# Tuning a nanobody against an Actinomycetes antitoxin

Our target was an antitoxin from Actinomycetes: MGHQPPKGVQEAAQRARRWIDEGEAGDNFTDTGRERARQLANGEEVSDEVVKKMKNYFSRHAGDKDAEGFTQGGDGFPSPGRVAWDAWGGDPGERWVGTIDLDD

We began with this nanobody, numbered sequentially rather than by an antibody scheme: QLQLVESGGGLVQAGGSMRLSCAASGSISDLALGWHRQAPGKQRELVAAISDDGYYYDDSVKGRFTISRDNTKNTVYLQMNSLKVEDTAVYYCARLEGGFFYASYWGQGTQVTVSS

Folding the sequences together gives this model.
Amino acid sequence: MGHQPPKGVQEAAQRARRWIDEGEAGDNFTDTGRERARQLANGEEVSDEVVKKMKNYFSRHAGDKDAEGFTQGGDGFPSPGRVAWDAWGGDPGERWVGTIDLDD
Amino acid sequence: QLQLVESGGGLVQAGGSMRLSCAASGSISDLALGWHRQAPGKQRELVAAISDDGYYYDDSVKGRFTISRDNTKNTVYLQMNSLKVEDTAVYYCARLEGGFFYASYWGQGTQVTVSS
Repeated sequence: MGHQPPKGVQEAAQRARRWIDEGEAGDNFTDTGRERARQLANGEEVSDEVVKKMKNYFSRHAGDKDAEGFTQGGDGFPSPGRVAWDAWGGDPGERWVGTIDLDD
Repeated sequence: QLQLVESGGGLVQAGGSMRLSCAASGSISDLALGWHRQAPGKQRELVAAISDDGYYYDDSVKGRFTISRDNTKNTVYLQMNSLKVEDTAVYYCARLEGGFFYASYWGQGTQVTVSS
């Protein structure tokens, strides 16, 4: 089953890709993270497995939003944690996968 | 400051086994750690990772490689079985963050060479 990323998710991932290309977390960003960001930024459908991974990530990392450099305008923005958050789809991604029921 | 030192690499025949070790200078119990590899002329790729919440394995190594840790020795291990020539690479230990998307520290690497 494929799930189409909404525009907001695509835009968050596109932002992460720009930051990675500009060197913000580039050399230290993993191949797994680059591929997820590419997939979401291009609006490619994601599988139930990917949605499950996104749900797990956002649940485990919700506290990262309070860390230094995460919020625009703060010191150290964009932190590696913010780049990773947007590579996973960002706040739009968190909301999106929260609406998907995988029990089907 | 966390330091990661890899060891255990070397030359092995195809079909053989090898265990890599990553010794940390401090506690690893709350960390996500992983092994990446880089073959000549290729990009670094995540091979396996471990955290309190689970494991990751690249599809190319599933069933052959096992990641484990010993918190009392601050050491992460990569057991590599049924080695293939395409497993030849420099293997790096890394501290991972962001759901394994970001390496906050890389070790110096250890060479694994699999001969046919």

Every structure and every effect on binding here came from computational prediction, not from measurement.

## p.Phe101Pro

Our first candidate put proline at position 101 of the binder's CDR3, for a large predicted loss. Phe101 had nestled against the target's Phe29, Thr32, Gly33, Arg36, Ala87 and Trp88, its backbone hydrogen-bonded to Thr30. Proline lacks both the aromatic ring and a backbone NH, which may be why no reliable binding position emerged. The starting design remained our template.

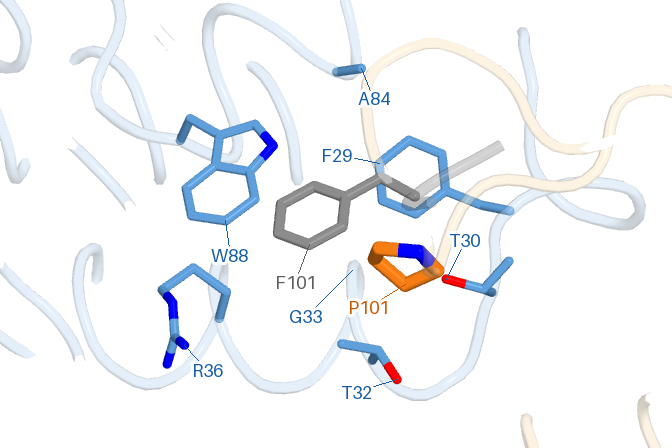
p.Phe101Pro overlaid on the template pose, with the old side chain gray, the new one orange and target residues, including Phe29, Thr30 and Trp88, blue. Here and below, any dashes link polar atoms that lie close in one sampled model; the text follows the consensus of the predictions, so the two can differ.

## p.Gly98Thr

Threonine at position 98, also in CDR3, was predicted to diminish binding sharply. Glycine had offered a backbone hydrogen bond to the target's Trp88, whereas this candidate could not be placed confidently. Perhaps a side chain branching so near the backbone distorted the loop.

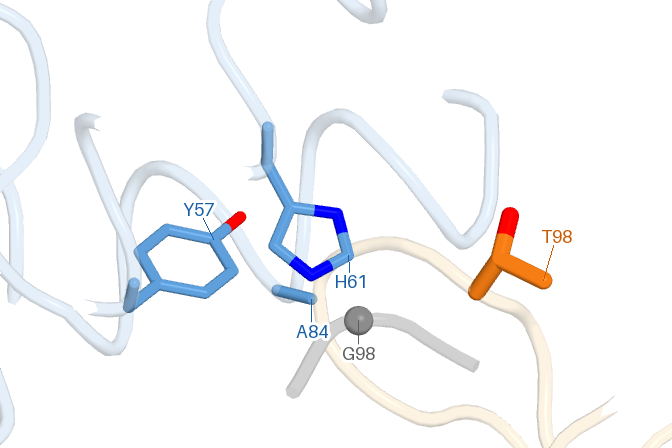
p.Gly98Thr on the template pose, near target Tyr57, His61 and Ala84.

## p.Gly98Tyr

Tyrosine at the same position brought a predicted gain. It kept the backbone bond to the target's Trp88 and added packing against Tyr57, Pro80, Gly81 and Ala84. Its flat ring probably covered helical surface that glycine had left bare. This candidate became the template.

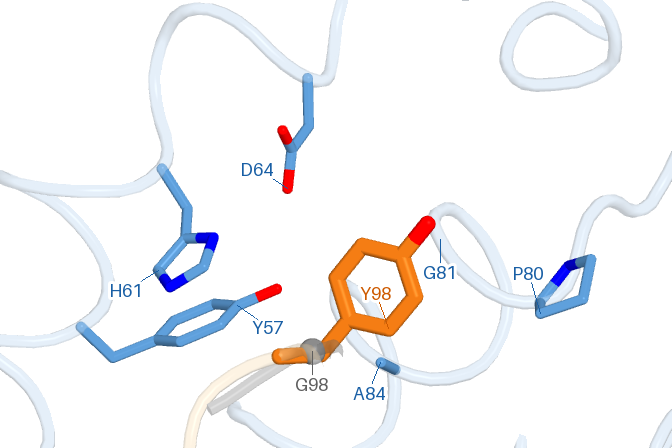
p.Gly98Tyr among target Tyr57, Pro80, Gly81 and Ala84.

## p.Gly99Asn

With asparagine next door, the candidate was expected to be a weaker binder. Asn99 leaned on the target's Tyr57 and Trp88, which glycine had only grazed. Binder Tyr98 gained contacts but lost its bond to Trp88, while binder Phe101 and Tyr102 each lost some packing. The loop may have shifted unfavorably, and Gly99 stayed.

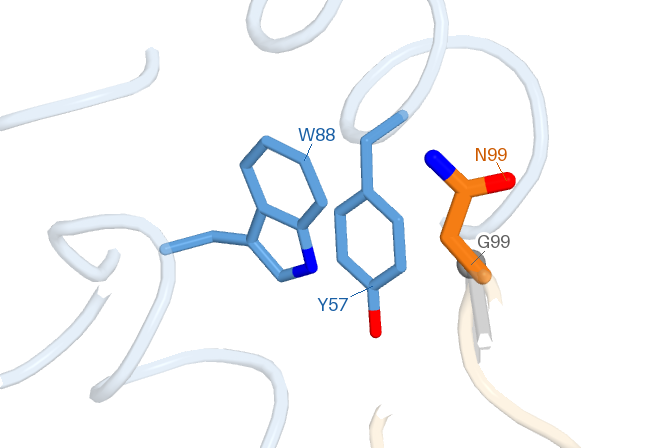
p.Gly99Asn beside target Tyr57 and Trp88.

## p.Phe100His

For histidine at CDR3 position 100, the predicted effect was strongly negative, and no convincing complex emerged. Phe100 had contributed a backbone hydrogen bond to the target's Thr30. Histidine could in principle make that too, so the contacts did not explain this result.

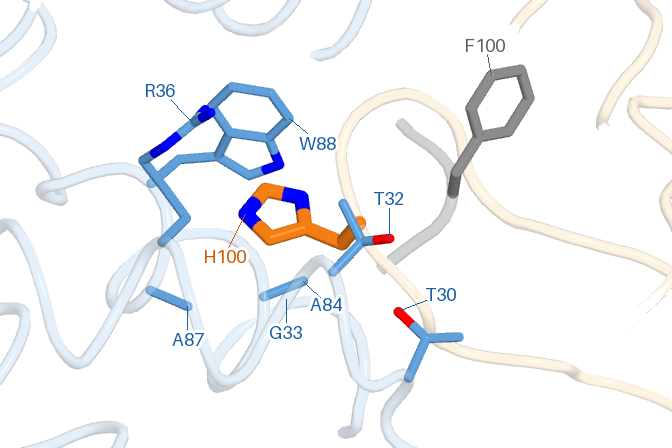
p.Phe100His on the template pose, near target Thr30, Thr32 and Trp88.

## p.Phe100Tyr/p.Phe101Arg

Replacing the two phenylalanines with tyrosine and arginine gave a large predicted loss. Both had bonded through their backbones to the target's Thr30, but now the binder's placement was uncertain. Putting a charge into Phe101's largely nonpolar surroundings may have been costly, although this candidate could not separate the two mutations.

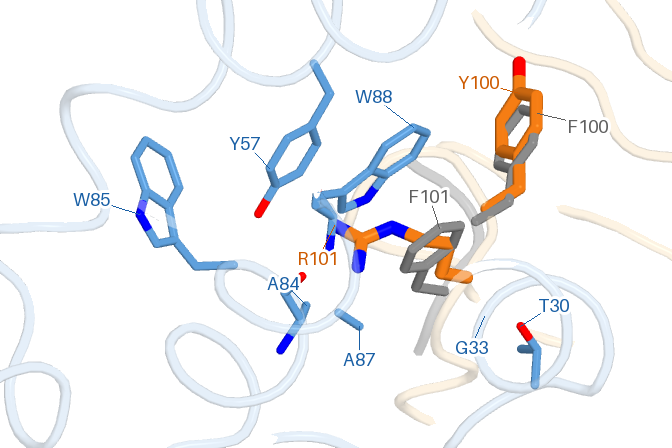
p.Phe100Tyr/p.Phe101Arg on the template pose, near target Thr30, Gly33 and Trp88.

## p.Tyr98Asp

Back at position 98, aspartate was expected to make a much weaker binder. Tyrosine had covered the target's Tyr57, Pro80, Gly81 and Ala84, and without it there was no dependable pose. A short, charged side chain presumably suited that uncharged patch poorly.

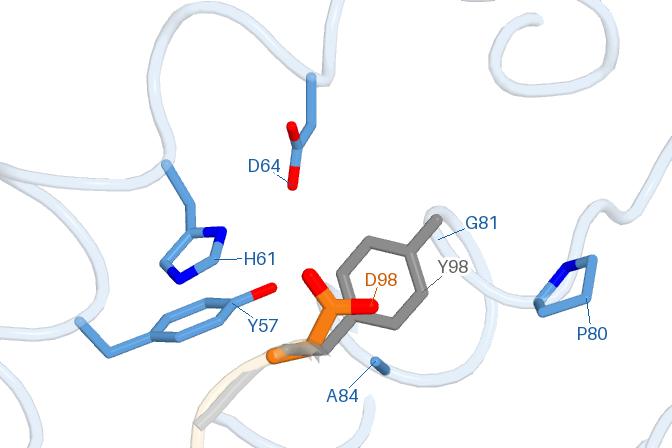
p.Tyr98Asp on the template pose, near target Tyr57, Asp64 and Pro80.

## p.Tyr102Gln

Glutamine at CDR3 position 102 was predicted to diminish binding greatly. Tyr102 had rested on the target's Ala25, Asn28, Phe29 and Pro80, whereas the candidate found no clear seat. A flexible amide apparently could not replace a broad ring.

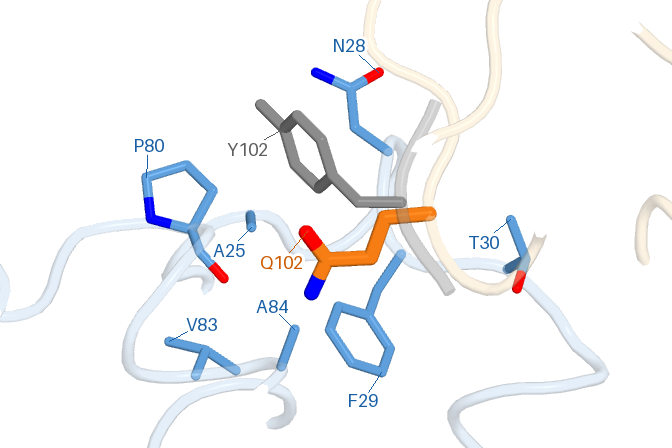
p.Tyr102Gln on the template pose, near target Asn28, Phe29 and Pro80.

## p.Gly99Leu/p.Phe101Val

Next came leucine at 99 with valine at 101, and the predicted effect was positive. Where glycine had hardly reached the target, leucine packed against Lys53, Tyr57 and Trp88. Valine gave up target Arg36 and Ala87 and picked up Ala84, keeping Phe29, Gly33, Trp88 and the backbone bonds to Thr30. The target's Asn28 gained a hydrogen bond with binder Ala103 and lost one with Trp106.

Hydrophobic bulk may have been better distributed along the loop, though neither mutation could take the credit alone. Both entered the template.

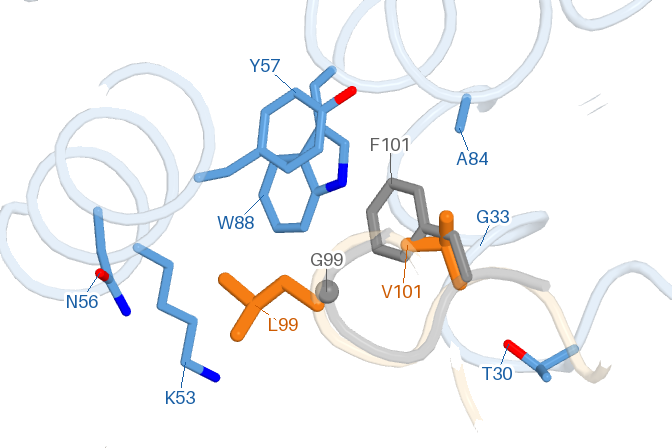
p.Gly99Leu/p.Phe101Val among target Thr30, Lys53, Tyr57 and Trp88.

## p.Tyr98Val/p.Leu99Ile

Valine at 98 with isoleucine at 99 produced a steep predicted loss. The old pair had shared the target's Tyr57 and spanned from Lys53 to Pro80, but the new pair yielded no trustworthy pose. Either the missing ring or the added branching near the backbone could have been responsible.

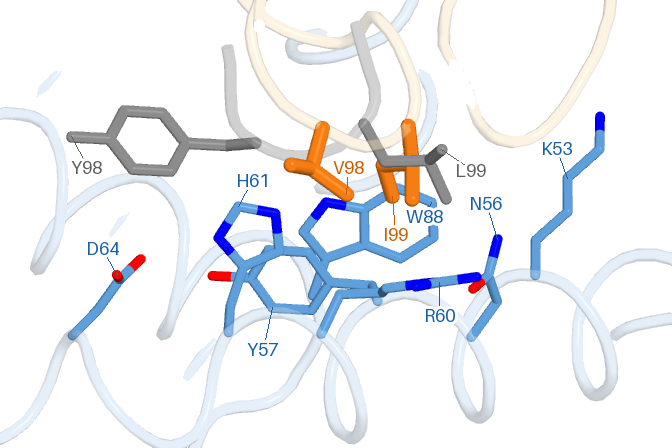
p.Tyr98Val/p.Leu99Ile on the template pose, near target Lys53, Tyr57 and Trp88.

## p.Ala103Val

Valine at CDR3 position 103 left predicted binding about the same. The backbone-to-backbone bond with the target's Asn28 survived, and although a second bond to Asn28 disappeared, binder Trp106 regained its own. This position seemed to work mainly through its backbone. The template kept alanine.

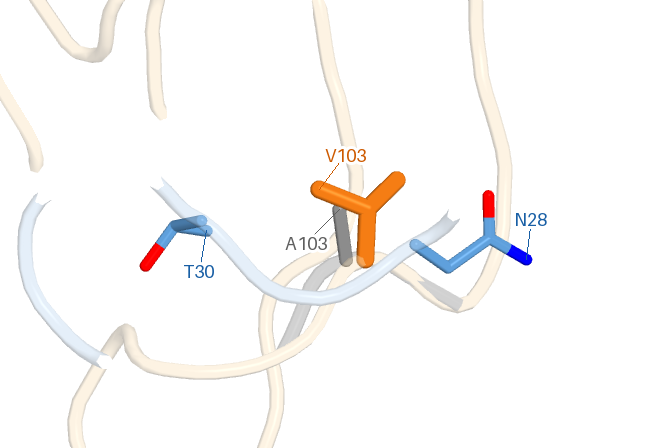
p.Ala103Val beside target Asn28 and Thr30.

## p.Ser51Glu

Over in CDR2, glutamate at 51 was predicted to boost binding. Serine had made no lasting contact, while the longer, negatively charged glutamate formed a salt bridge with the target's Arg60, a likely source of the gain. In the binder's framework, His36 added a hydrogen bond to target Asp31 and Trp106 settled against target Thr30, though binder Tyr102 lost touch with Ala25. This became our template.

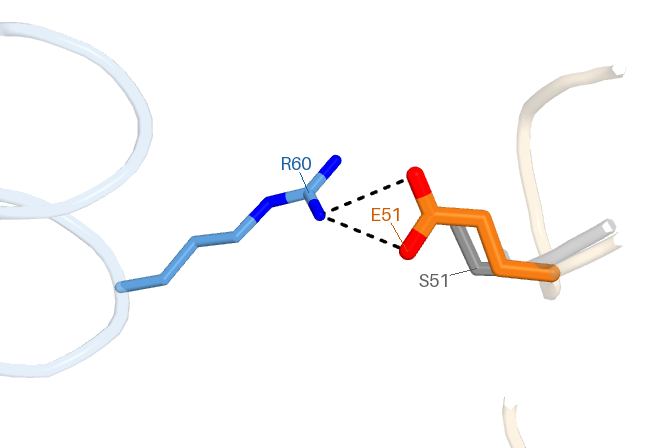
p.Ser51Glu beside target Arg60.

## p.Leu99Gly/p.Ala103Val

Restoring glycine at 99 alongside valine at 103 had a negative predicted effect. Leucine's packing on the target's Lys53, Tyr57 and Trp88 gave way to glancing contacts, and hydrogen bonds to target Asn28 and Asp31 were lost. A new salt bridge from binder Asp52 to target Arg60 did not compensate. Since Val103 alone had been neutral earlier, removing leucine was the likelier cause.

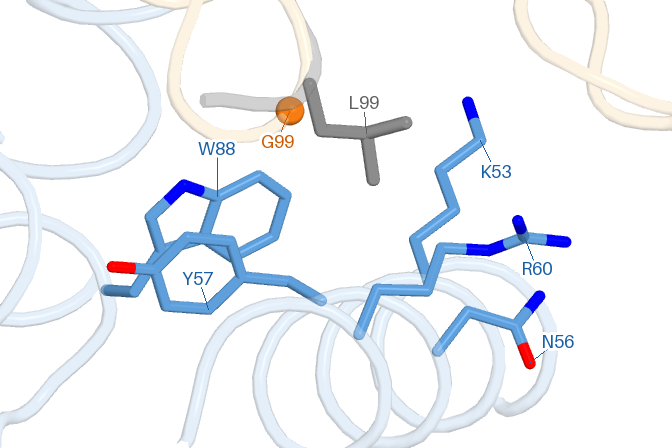
p.Leu99Gly near target Lys53, Tyr57 and Trp88.

## p.Phe100Tyr

On its own, tyrosine at 100 made little predicted difference. The backbone bond to the target's Thr30 persisted, and the hydroxyl added no contact, so Phe100 stayed. Looking back, this pointed to Arg101 as the trouble in the earlier pair, although the template had since changed.

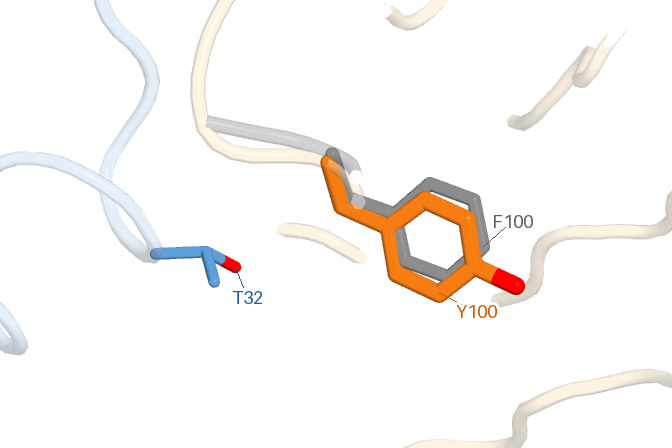
p.Phe100Tyr beside target Thr32.

## p.Glu51Asp/p.Tyr98Arg

With aspartate at 51 and arginine at 98, the candidate was expected to be a far weaker binder, and its position was unresolved. Aspartate might have fallen short of the target's Arg60, while arginine might have fitted poorly where tyrosine had lain against target Tyr57, His61 and Pro80. Their contributions could not be separated.

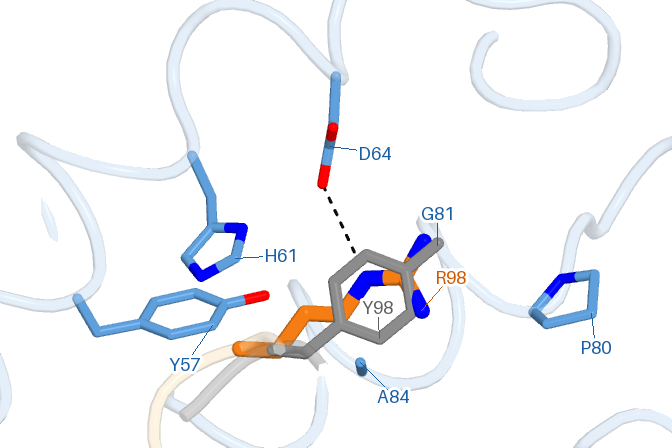
p.Tyr98Arg near target Tyr57, His61, Asp64 and Pro80.

## p.Tyr102Ser

Shrinking position 102 to serine caused a large predicted loss. The ring that had met the target's Asn28, Phe29 and Pro80 was gone, and no credible complex remained. Together with the glutamine result, this suggested a need for a large packing surface that these polar side chains lacked.

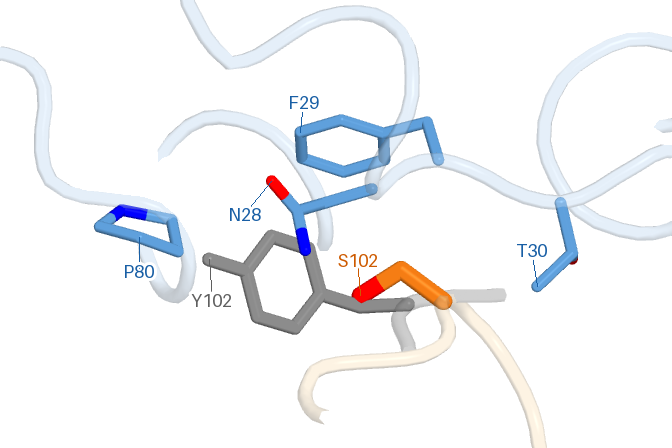
p.Tyr102Ser on the template pose, near target Asn28, Phe29 and Pro80.

## p.Glu51Tyr/p.Phe100Thr

Tyrosine at 51 with threonine at 100 was predicted to diminish binding severely, leaving no reliable pose. The first mutation removed the charge that had paired with the target's Arg60, and the second altered a residue whose backbone had bonded to target Thr30. Either could have mattered, and neither was kept.

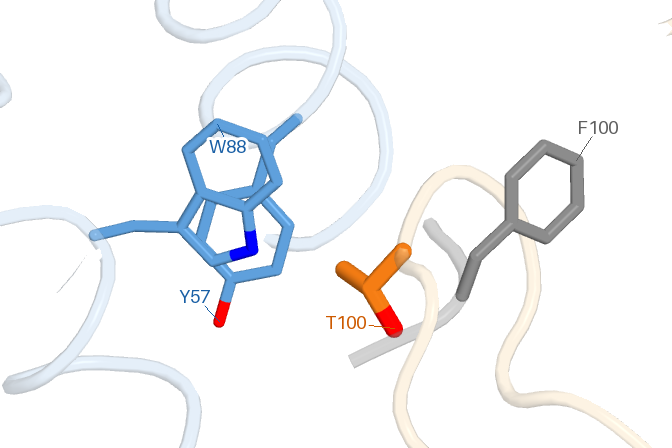
p.Phe100Thr on the template pose, near target Tyr57 and Trp88.

## p.Ser51Glu/p.Gly98Tyr/p.Gly99Leu/p.Phe101Val

The best design carried these four mutations. Its interface was modelled confidently, and it was expected to be a much stronger binder than the starting nanobody.

Its sequence was: QLQLVESGGGLVQAGGSMRLSCAASGSISDLALGWHRQAPGKQRELVAAIEDDGYYYDDSVKGRFTISRDNTKNTVYLQMNSLKVEDTAVYYCARLEYLFVYASYWGQGTQVTVSS

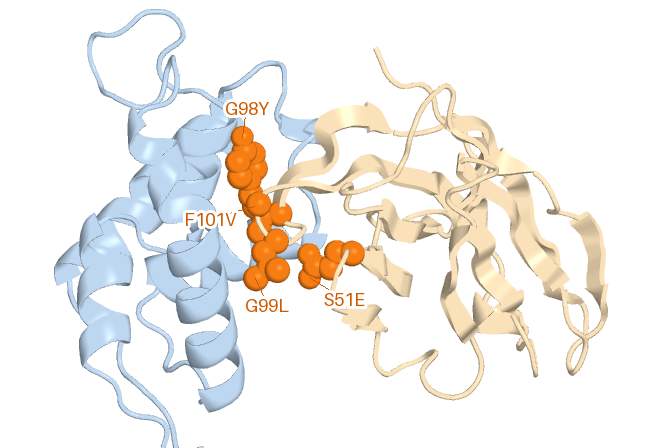
The final complex, with the target pale blue, the binder pale orange and side chains differing from the start as orange spheres.

So what did this target want? Above all, the predictions favored aromatic and hydrophobic packing from CDR3. That meant tyrosine at 98 against target Tyr57, His61, Pro80, Gly81 and Ala84, leucine at 99 against target Lys53, Tyr57 and Trp88, and tyrosine at 102 against target Asn28, Phe29 and Pro80. Position 101 suited a nonpolar residue with a free backbone NH, with valine sufficient alongside Leu99, and position 100 accepted phenylalanine or tyrosine.

They also favored polar anchors around that core: binder Glu51 paired with target Arg60, backbone bonds from positions 100 and 101 to target Thr30 and from 103 to target Asn28. The framework's His36 and Leu46 added hydrogen bonds to target Asp31.

The predictions argued against threonine or aspartate at 98, asparagine or a return to glycine at 99, histidine at 100, proline and probably arginine at 101, and any exchange of the ring at 102 for glutamine or serine.